Target: DUF5666 domain-containing protein from Acetobacteraceae, MNRRDNLALLPILAGLAATPAMAQRRGPHGGLLAGSAGHEVELVAETTNVRIYLIDHGRVAAPRAGDTARLAIQEGQANRTVNLAASGDAFVAALDTPIVAGARVVVSGRMPDGHTVQGRFVMP

Starting nanobody, numbered sequentially along the chain: QVQLVESGGGLVQAGGSLRLSCGASGTSFTINAMGWYRQASGKQRELVASITSDGDIYYADSVKGRFTISRDNAKNTVYLQMNSLKPEDTAVYYCKAGVGLRGLFHSYWGQGTQVTVSS

Backbone model:
């Protein structure tokens, strides 16, 4: 009766994306798919642009207008950050240089309902 | 390089059906997803249906239960069976292939096929 500890302290999330990084799934646009169950992100990185799609329980969820997403990119010892703006059904940004194979990428964003989502990728 | 050839568009009355097909050809590529997008006049292009190399299938809410995507693995061909068509389904339908090629991602698009649903 005196259990005031709640399971809201789930140590959850961080381990999933990091541990199985090499078992990357494909999303509906052919990009890389990662995240937690029901709250996933799809990364589509082309030569001169990048797109992030929010996937809510298997459905593409359009970002709220005015929301942003972020890529943290590690290429060897170099780091860069790309901020993406909501545009239609995706977050989009131009790339000055392509993201190289082997780069480690962390995507951070927010679902239209306010939930945060994160995905970790190794660029193939 | 990947070439996409669409067929099957046309004019149909509301309540009718159409089947679109799209074949992908080319050399030395891995198709990560194939699917259908549509663009109605004055609107942004939207995903209609997609099937991934892992076999996962995605539909837009507006078409779920009426449209069915399928794939012929042997021919790199995707089909969209469109049933119970409505005037709001009128659009140019584009096939898209998302491919991986030596560490780079590329999107390839067909030229589009018009679907017109009359009331």
């Amino acid at each position: 009766m005196n259990r005031r500890d709640n399971l809201a302290l789930l140590p959850i999330l961080a381990g999933l994306a990091a541990t199985p990084a090499m078992a990357q799934r494909r999303g509906p646009h052919g990009g890389l798919l990662a995240g937690s169950a029901g709250h996933e992100v799809e990364l589509v990185a082309e030569t001169t642009n990048v797109r992030i799609y929010l996937i809510d329980h298997g459905r593409v969820a359009a970002p709220r207008a005015g929301d942003t997403a972020r890529l943290a990119i590690q290429e060897g010892q170099a780091n860069r950050t790309v901020n993406l703006a909501a545009s239609g059904d995706a977050f989009v940004a131009a790339l000055d240089t392509p993201i190289v194979a082997g780069a480690r990428v962390v995507v951070s964003g927010r679902m239209p309902d306010g939930h945060t989502v994160q995905g970790r990728f190794v660029m193939p | 390089q990947v070439q996409l050839v669409e067929s099957g568009g046309g004019l149909v009355q509301a309540g009718g059906s159409l089947r679109l097909s799209c074949g992908a050809s080319g050399t030395s590529f891995t198709i990560n997803a194939m699917g259908w997008y549509r663009q109605a006049s004055g609107k942004q292009r939207e995903l209609v249906a997609s099937i991934t190399s892992d076999g996962d299938i995605y539909y837009a809410d507006s078409v779920k239960g009426r449209f069915t995507i399928s794939r012929d693995n042997a021919k790199n061909t995707v089909y969209l069976q469109m049933n119970s068509l409505k005037p709001e389904d009128t659009a140019v339908y584009y096939c898209k292939a998302g491919v991986g090629l030596r560490g780079l991602f590329h999107s390839y698009w067909g030229q589009g096929t018009q679907v017109t649903v009359s009331s």

Every structure and every outcome below is computed, not measured: a model predicts each interface and scores it, so a change in binding here is always a predicted change.

## Round 1: p.Ser50Leu

Q: Ser50 sits in CDR2. Its side chain hydrogen-bonds to the backbone of the target's Pro28, in a loop, and it also packs against that proline. What happens when p.Ser50Leu replaces this small polar residue with a larger, greasy one?

A: The variant ranks far lower than the start, which remains the running best. The model no longer settles on a placement it trusts, so there are no new contacts to read. A likely reason is that leucine cannot make serine's hydrogen bond and brings more bulk to the same spot.

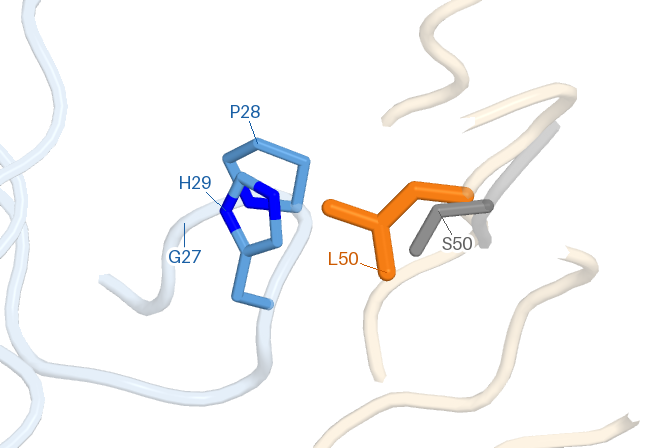
Close-up of p.Ser50Leu laid onto the earlier design's pose, with the old side chain in gray, the new one in orange and the target's Gly27, Pro28 and His29 in blue. Throughout, dashed lines are the polar contacts of just the one model drawn; a bond that most other predictions lack is treated as absent in the text.

## Round 2: p.Asn32Ser + p.Asp54Tyr

Q: Two loops change together. In CDR1, Asn32 hydrogen-bonds to the target's Arg26 and to the backbone of Gly30, and packs against both. In CDR2, Asp54 hydrogen-bonds to the backbone of Arg26. How does p.Asn32Ser + p.Asp54Tyr compare with the start?

A: Predicted binding is greatly reduced, and the start stays the running best. Ser32 keeps the packing and the bond to Gly30's backbone but loses the one to Arg26. Tyr54 turns to the target's Gln24, bonding with its side chain and backbone, and packs on Gln24 and Arg25. The pair gives up two polar contacts with Arg26, which may be the cost; which substitution matters more cannot be told.

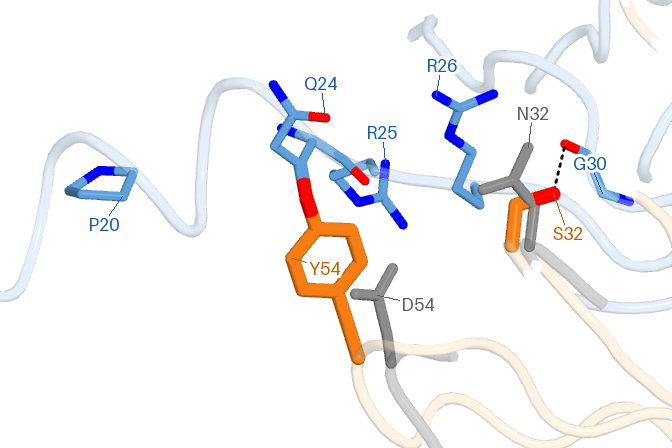
Close-up of p.Asn32Ser + p.Asp54Tyr, with the target's Pro20, Gln24, Arg25, Arg26 and Gly30.

## Round 3: p.Asn32Asp + p.Thr52Ile

Q: Asn32 is as before, bonded to Arg26 and to Gly30's backbone. Thr52, in CDR2, packs on the same arginine. Now p.Asn32Asp adds a negative charge while p.Thr52Ile swaps a small polar side chain for a larger hydrophobic one. Does the pair help or hurt?

A: It is superior by the score, and both substitutions are carried forward in a new running best. Asp32 and Ile52 each pack on Arg26. Elsewhere, the binder's Leu47 gains packing on His29, and Leu104 on Thr47 and Pro98, while Asp54 loses its bond to Arg26's backbone. An acid beside an arginine is a favorable charge pairing, and that may contribute, but the two changes arrive together and neither can claim the gain.

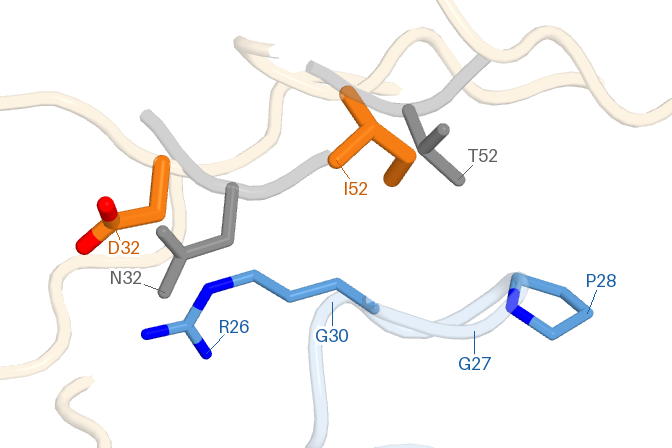
Close-up of p.Asn32Asp + p.Thr52Ile, with the target's Arg26, Gly27, Pro28 and Gly30.

## Round 4: p.Asp32Tyr + p.Ile52Glu

Q: Asp32 and Ile52 both pack on the target's Arg26. Suppose the acid moves across: p.Asp32Tyr puts an aromatic ring in CDR1, and p.Ile52Glu puts the negative charge in CDR2. Is the exchange neutral?

A: It is not; the variant ranks far lower, and the running best stands. No reliable placement is predicted, so the contacts cannot explain the result. The most that can be inferred is that a negative charge somewhere near Arg26 is not sufficient by itself. Again, the two substitutions cannot be separated.

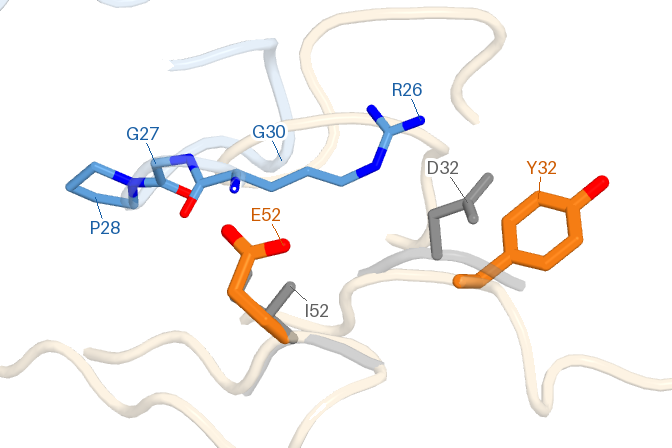
Close-up of p.Asp32Tyr + p.Ile52Glu laid onto the earlier design's pose, with the target's Arg26, Gly27, Pro28 and Gly30.

## Round 5: p.Ile52Thr

Q: Here one half of round 3 is tested alone. With Asp32 kept, p.Ile52Thr returns the CDR2 position to its original threonine, in place of the isoleucine that packs on Arg26. How much depends on it?

A: A great deal, it seems: the variant is predicted to bind far more weakly, and Ile52 stays in the running best. Thr52 makes only slight contact with Arg26 and Gly27, and Leu104, over in CDR3, loses its packing on Thr47 and Pro98. Threonine is smaller and more polar, so it probably covers the arginine less well.

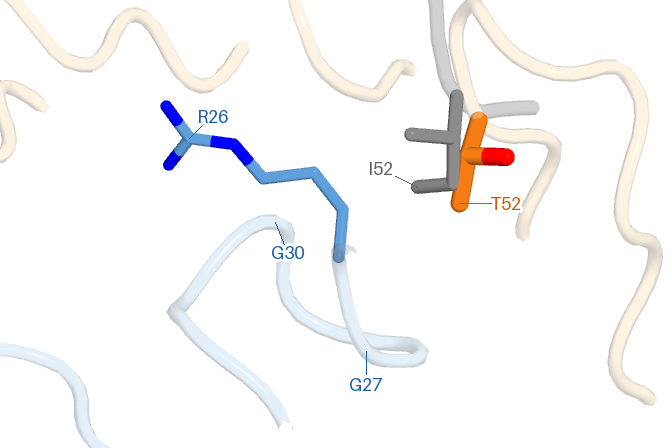
Close-up of p.Ile52Thr, with the target's Arg26, Gly27 and Gly30.

## Round 6: p.Gly100Gln

Q: Gly100, in CDR3, has no side chain and only grazes the target's Arg26. What does p.Gly100Gln do by placing a long, polar, uncharged side chain there?

A: Predicted binding is improved, and Gln100 joins the running best. The new side chain packs on Arg26 and on Pro124, close to the end of the target chain. The likely reason is simple: glutamine supplies contact surface where glycine had almost none.

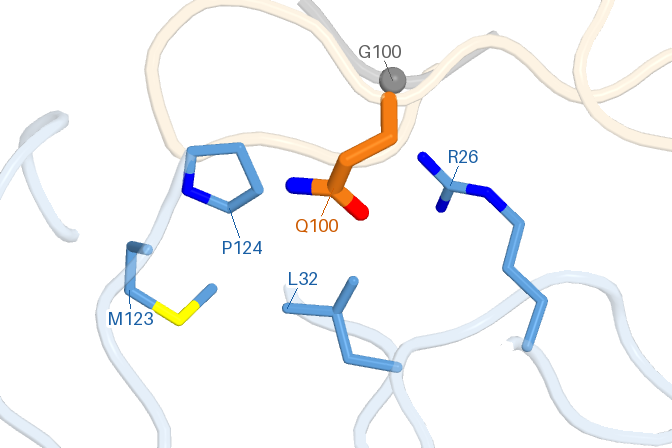
Close-up of p.Gly100Gln, with the target's Arg26, Leu32, Met123 and Pro124.

## Round 7: p.Tyr58Asn

Q: Tyr58, at the end of CDR2, hydrogen-bonds to the backbone of Arg26 and packs on Gly27 and Pro28. With p.Tyr58Asn the aromatic ring goes, but a polar group remains. Is polarity enough?

A: The variant is far inferior by the score, so Tyr58 stays. Asn58 still packs on Pro28, but the bond to Arg26's backbone and the packing on Gly27 are gone. The binder's Lys96 also loses its hydrogen bond to the backbone of His29. Asparagine is much smaller than tyrosine and has no ring, which probably leaves this loop poorly covered.

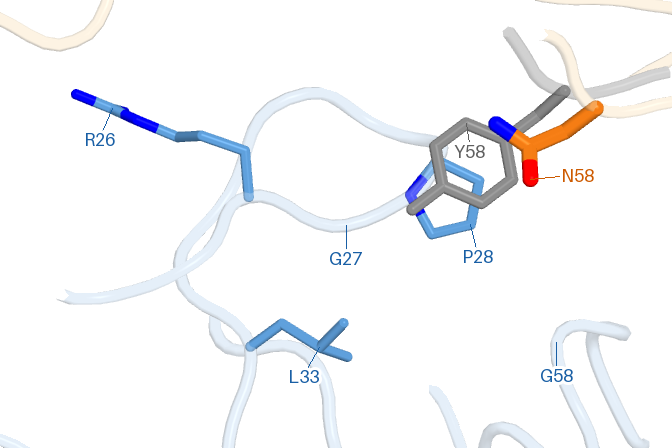
Close-up of p.Tyr58Asn, with the target's Arg26, Gly27, Pro28, Leu33 and Gly58.

## Round 8: p.Phe105Leu

Q: Phe105, in CDR3, packs on the target's Gly30 and Val44, both in strands, while its backbone pairs with that of Ala45. If p.Phe105Leu keeps the position hydrophobic but removes the ring, does the ranking move?

A: Predicted binding is essentially unchanged, and the running best keeps Phe105. Leu105 retains the packing and the backbone pairing. Gln100 gains a hydrogen bond to Arg26 and Leu104 gains packing on Ala45, yet neither brings a clear advantage. Either hydrophobic side chain appears to suit this patch.

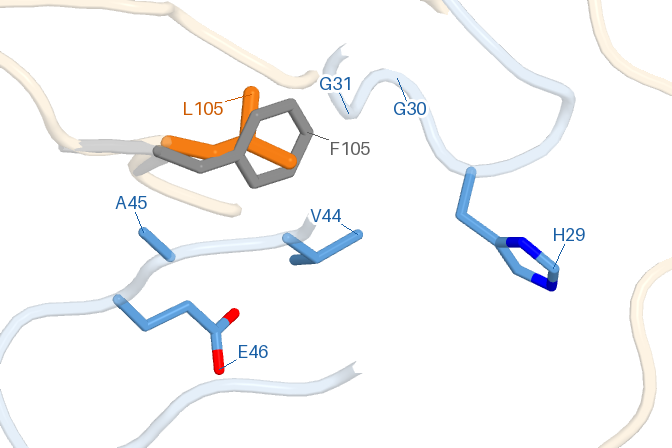
Close-up of p.Phe105Leu, with the target's His29, Gly30, Gly31, Val44, Ala45 and Glu46.

## Round 9: p.Gln100Leu

Q: Gln100, the CDR3 residue from round 6, packs on Arg26 and Pro124. The substitution p.Gln100Leu offers a side chain of broadly similar size without the polar end. Which does the model prefer?

A: It prefers glutamine; leucine ranks lower, and the running best is kept. Leu100 packs on the same two residues, so its own contacts do not explain the drop. The one listed loss is elsewhere, in Lys96's bond to the backbone of His29. Perhaps a polar side chain is simply more at ease beside a charged arginine.

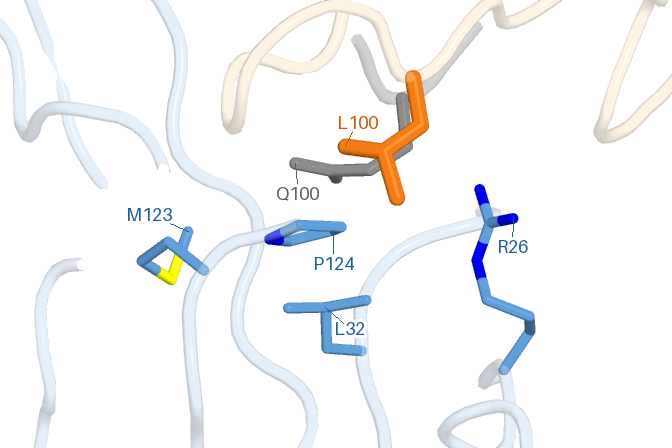
Close-up of p.Gln100Leu, with the target's Arg26, Leu32, Met123 and Pro124.

## Round 10: p.Leu104Val

Q: Leu104, in CDR3, packs on the target's Glu46, Thr47 and Pro98, all in loops. What follows from p.Leu104Val, which trims the side chain but leaves it hydrophobic?

A: The variant is predicted to bind more tightly, and Val104 enters the running best. It packs on Glu46 and Thr47 but no longer on Pro98. Fewer contacts with a better rank is a puzzle that the contacts do not resolve. A slightly smaller hydrophobic residue may just fit better here.

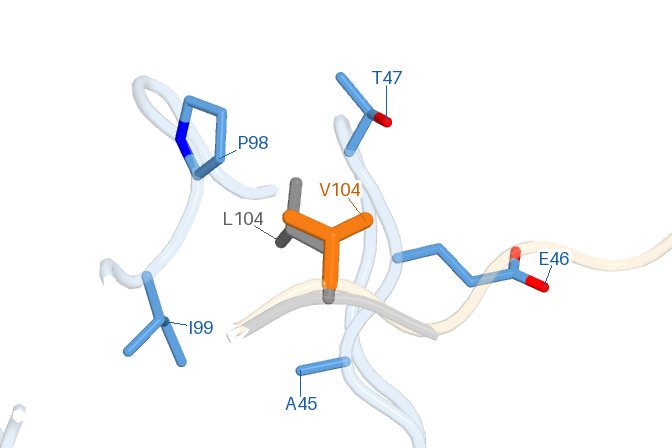
Close-up of p.Leu104Val, with the target's Ala45, Glu46, Thr47, Pro98 and Ile99.

## Round 11: p.Ser50Ile

Q: Back to CDR2, where Ser50 still hydrogen-bonds to the backbone of Pro28. Can p.Ser50Ile, with its branched hydrophobic side chain, take over in the improved background?

A: It ranks far lower, and Ser50 is retained. The model finds no dependable pose for the complex. Like leucine in round 1, isoleucine is bulkier than serine and cannot form its side-chain hydrogen bond, which is the probable difficulty.

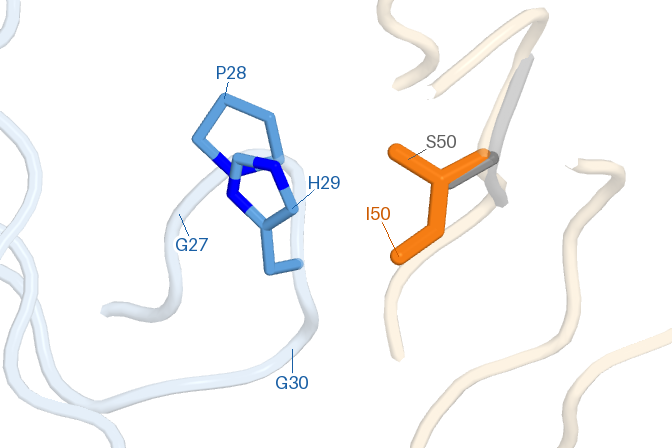
Close-up of p.Ser50Ile laid onto the earlier design's pose, with the target's Gly27, Pro28, His29 and Gly30.

## Round 12: p.Tyr58Pro

Q: Tyr58 bonds to Arg26's backbone and packs on Gly27 and Pro28. How does p.Tyr58Pro fare, with a compact, rigid residue in place of the aromatic one?

A: Predicted binding falls steeply, and the running best does not change. No trustworthy placement emerges, so no contact can be compared. Proline has neither the aromatic ring nor the hydroxyl of tyrosine, and losing that broad surface is a plausible cause.

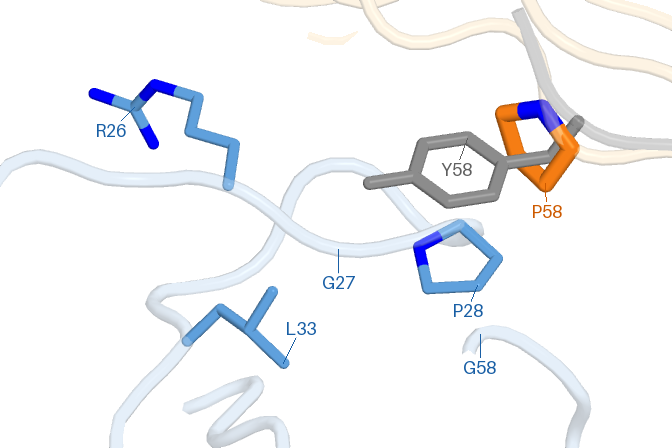
Close-up of p.Tyr58Pro laid onto the earlier design's pose, with the target's Arg26, Gly27, Pro28, Leu33 and Gly58.

## Round 13: p.Tyr58Arg

Q: Size may be what position 58 needs. The substitution p.Tyr58Arg supplies a long side chain, and a positive charge with it, where tyrosine touches Arg26, Gly27 and Pro28. Does length make up for the lost ring?

A: Not by this ranking: the variant is far inferior, and Tyr58 stays. Once more the predicted complex has no pose worth reading in detail. Besides losing the ring, the change brings a positive charge close to the target's own Arg26, and like charges repel.

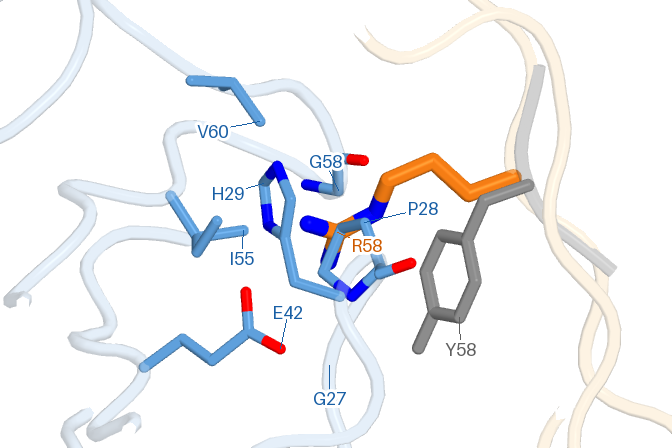
Close-up of p.Tyr58Arg laid onto the earlier design's pose, with the target's Gly27, Pro28, His29, Glu42, Ile55, Gly58 and Val60.

## Round 14: p.Gly103Asn

Q: Gly103, in CDR3, meets the target through its backbone, which pairs with the backbone of Pro124. What does p.Gly103Asn add by giving it a polar side chain?

A: It adds contacts but no clear change in rank, so the running best keeps Gly103. Asn103 hydrogen-bonds to the backbone of Ile99, packs on Val100, Ala101 and Met123, and preserves the pairing with Pro124. Meanwhile Gln100 loses its packing on Arg26 and Pro124. The gains and losses may roughly cancel.

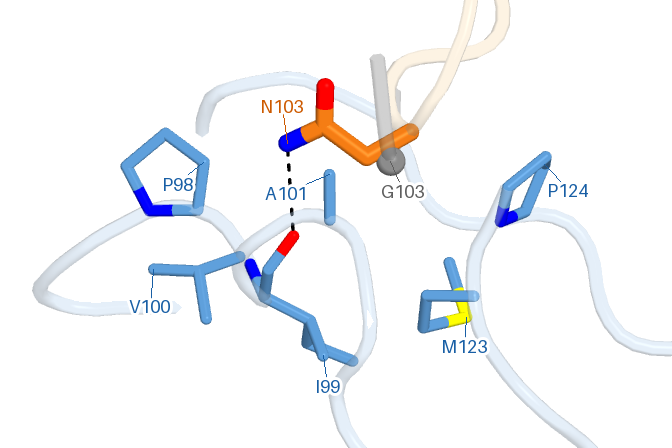
Close-up of p.Gly103Asn, with the target's Pro98, Ile99, Val100, Ala101, Met123 and Pro124.

## Round 15: p.Arg102Glu

Q: Arg102, also in CDR3, only brushes the target's Ile99, Ala101 and Pro124. If p.Arg102Glu reverses its charge, does the interface notice?

A: Hardly; the two designs rank about level, and Arg102 is kept. Glu102 makes the same slight contacts. Those neighbors carry no side-chain charge, so the sign of the charge probably matters little here.

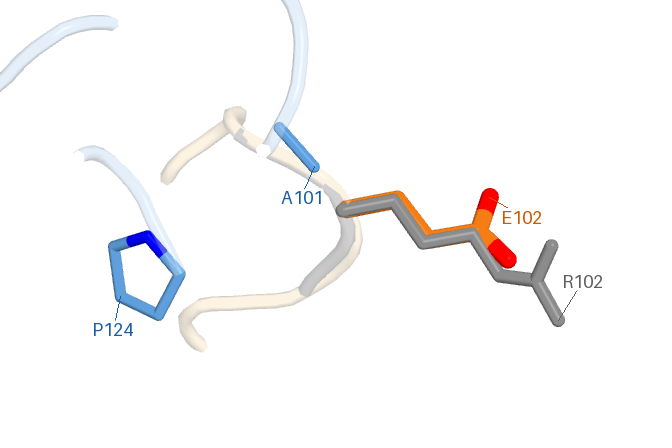
Close-up of p.Arg102Glu, with the target's Ala101 and Pro124.

## Round 16: p.Tyr58Phe

Q: Tyrosine at position 58 offers both a ring, packed on Gly27 and Pro28, and a hydrogen bond to Arg26's backbone. The substitution p.Tyr58Phe removes only the hydroxyl. Which part carries the weight?

A: The ring, as far as the model can tell: predicted binding is about the same, and the running best keeps Tyr58. Phe58 loses the hydrogen bond but holds the packing on both residues. Set beside asparagine, proline and arginine, this suggests that aromatic surface matters more here than the bond.

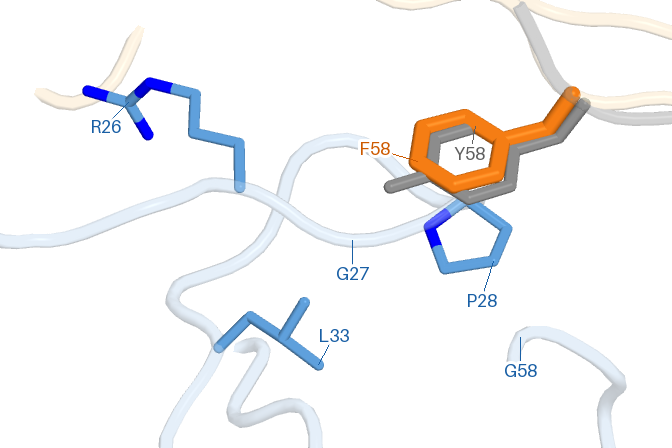
Close-up of p.Tyr58Phe, with the target's Arg26, Gly27, Pro28, Leu33 and Gly58.

## Round 17: p.Ser50Gly

Q: Larger residues have been tried at position 50. What if p.Ser50Gly goes the other way, removing the side chain that bonds to Pro28's backbone?

A: The variant is predicted to bind far more weakly, and Ser50 remains. Gly50 holds no steady contact with the target. Tyr58 loses its bond to Arg26's backbone and its packing on Gly27, and Gln100 loses its packing on Arg26. Glycine has no side chain with which to make serine's hydrogen bond, a likely part of the loss.

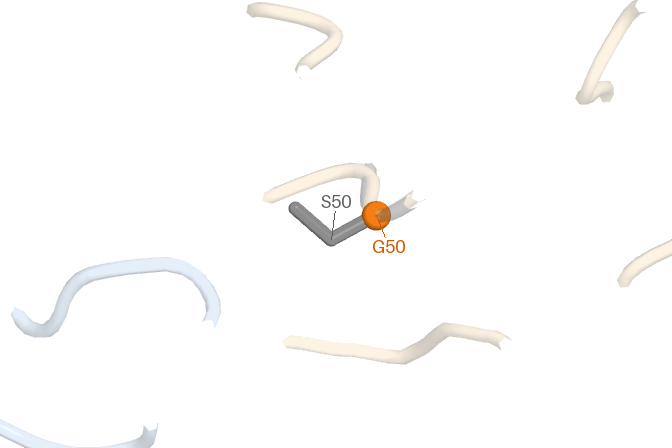
Close-up of p.Ser50Gly, with the old binder laid onto the new pose and no target residue close enough to be drawn.

## Round 18: p.Ser50Leu

Q: The substitution from round 1 returns, this time in a background with Asp32, Ile52, Gln100 and Val104. Ser50 still bonds to Pro28's backbone. Does p.Ser50Leu behave differently in this company?

A: The ranking is again far lower, and the running best stands. This time Leu50 packs on the target's Ala94, in a pose unlike the earlier one. A hydrophobic side chain may favor another hydrophobic contact over the polar one that serine makes.

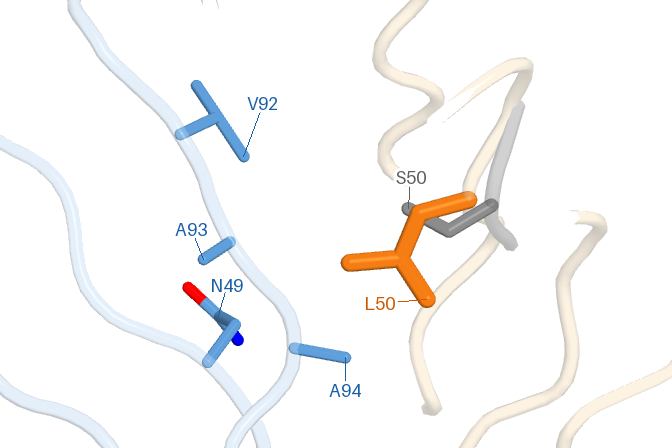
Close-up of p.Ser50Leu, with the old binder laid onto the new pose and the target's Asn49, Val92, Ala93 and Ala94.

## What this target wants from a binder

The overall best design is the one standing after round 10. It carries p.Asn32Asp + p.Thr52Ile + p.Gly100Gln + p.Leu104Val and ranks far higher than the start.

Final nanobody: QVQLVESGGGLVQAGGSLRLSCGASGTSFTIDAMGWYRQASGKQRELVASIISDGDIYYADSVKGRFTISRDNAKNTVYLQMNSLKPEDTAVYYCKAGVQLRGVFHSYWGQGTQVTVSS

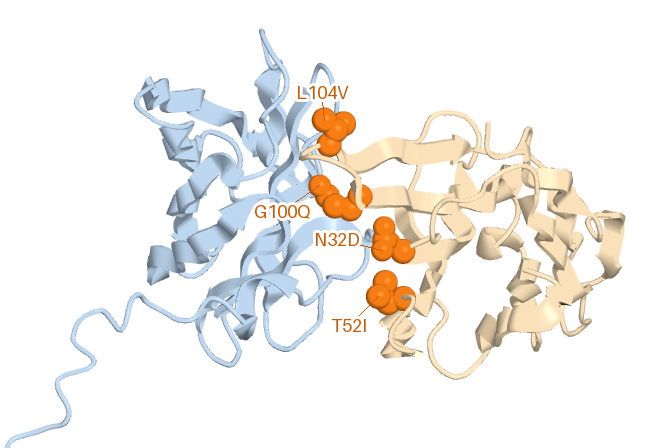
The whole final complex, with the target in pale blue, the binder in pale orange and the side chains that differ from the start as orange spheres.

The predictions favor a binder that closes around the loop from Arg26 to His29. Position 50 calls for a small side chain that can hydrogen-bond to Pro28's backbone: serine holds, while leucine, isoleucine and glycine all fall far behind. Position 58 calls for an aromatic ring over Gly27 and Pro28. Tyrosine and phenylalanine rank alike; asparagine, proline and arginine are best avoided.

Around Arg26, isoleucine at position 52 is strongly favored over threonine when Asp32 is present. Asp32 itself is modelled in a salt bridge with Arg26, a sensible pairing, but position 32 never changes alone, so its share stays uncertain. The same caution covers Tyr54 and Glu52, each tried only alongside another substitution. At position 100, a long polar glutamine outranks both glycine and leucine.

Further along CDR3, position 104 favors valine over leucine beside Glu46 and Thr47, and position 105 accepts phenylalanine or leucine against Gly30 and Val44. Positions 102 and 103 tolerate the changes tried, so they offer freedom rather than a proven gain. Above all, the predictions advise against disturbing Ser50 or the ring at position 58.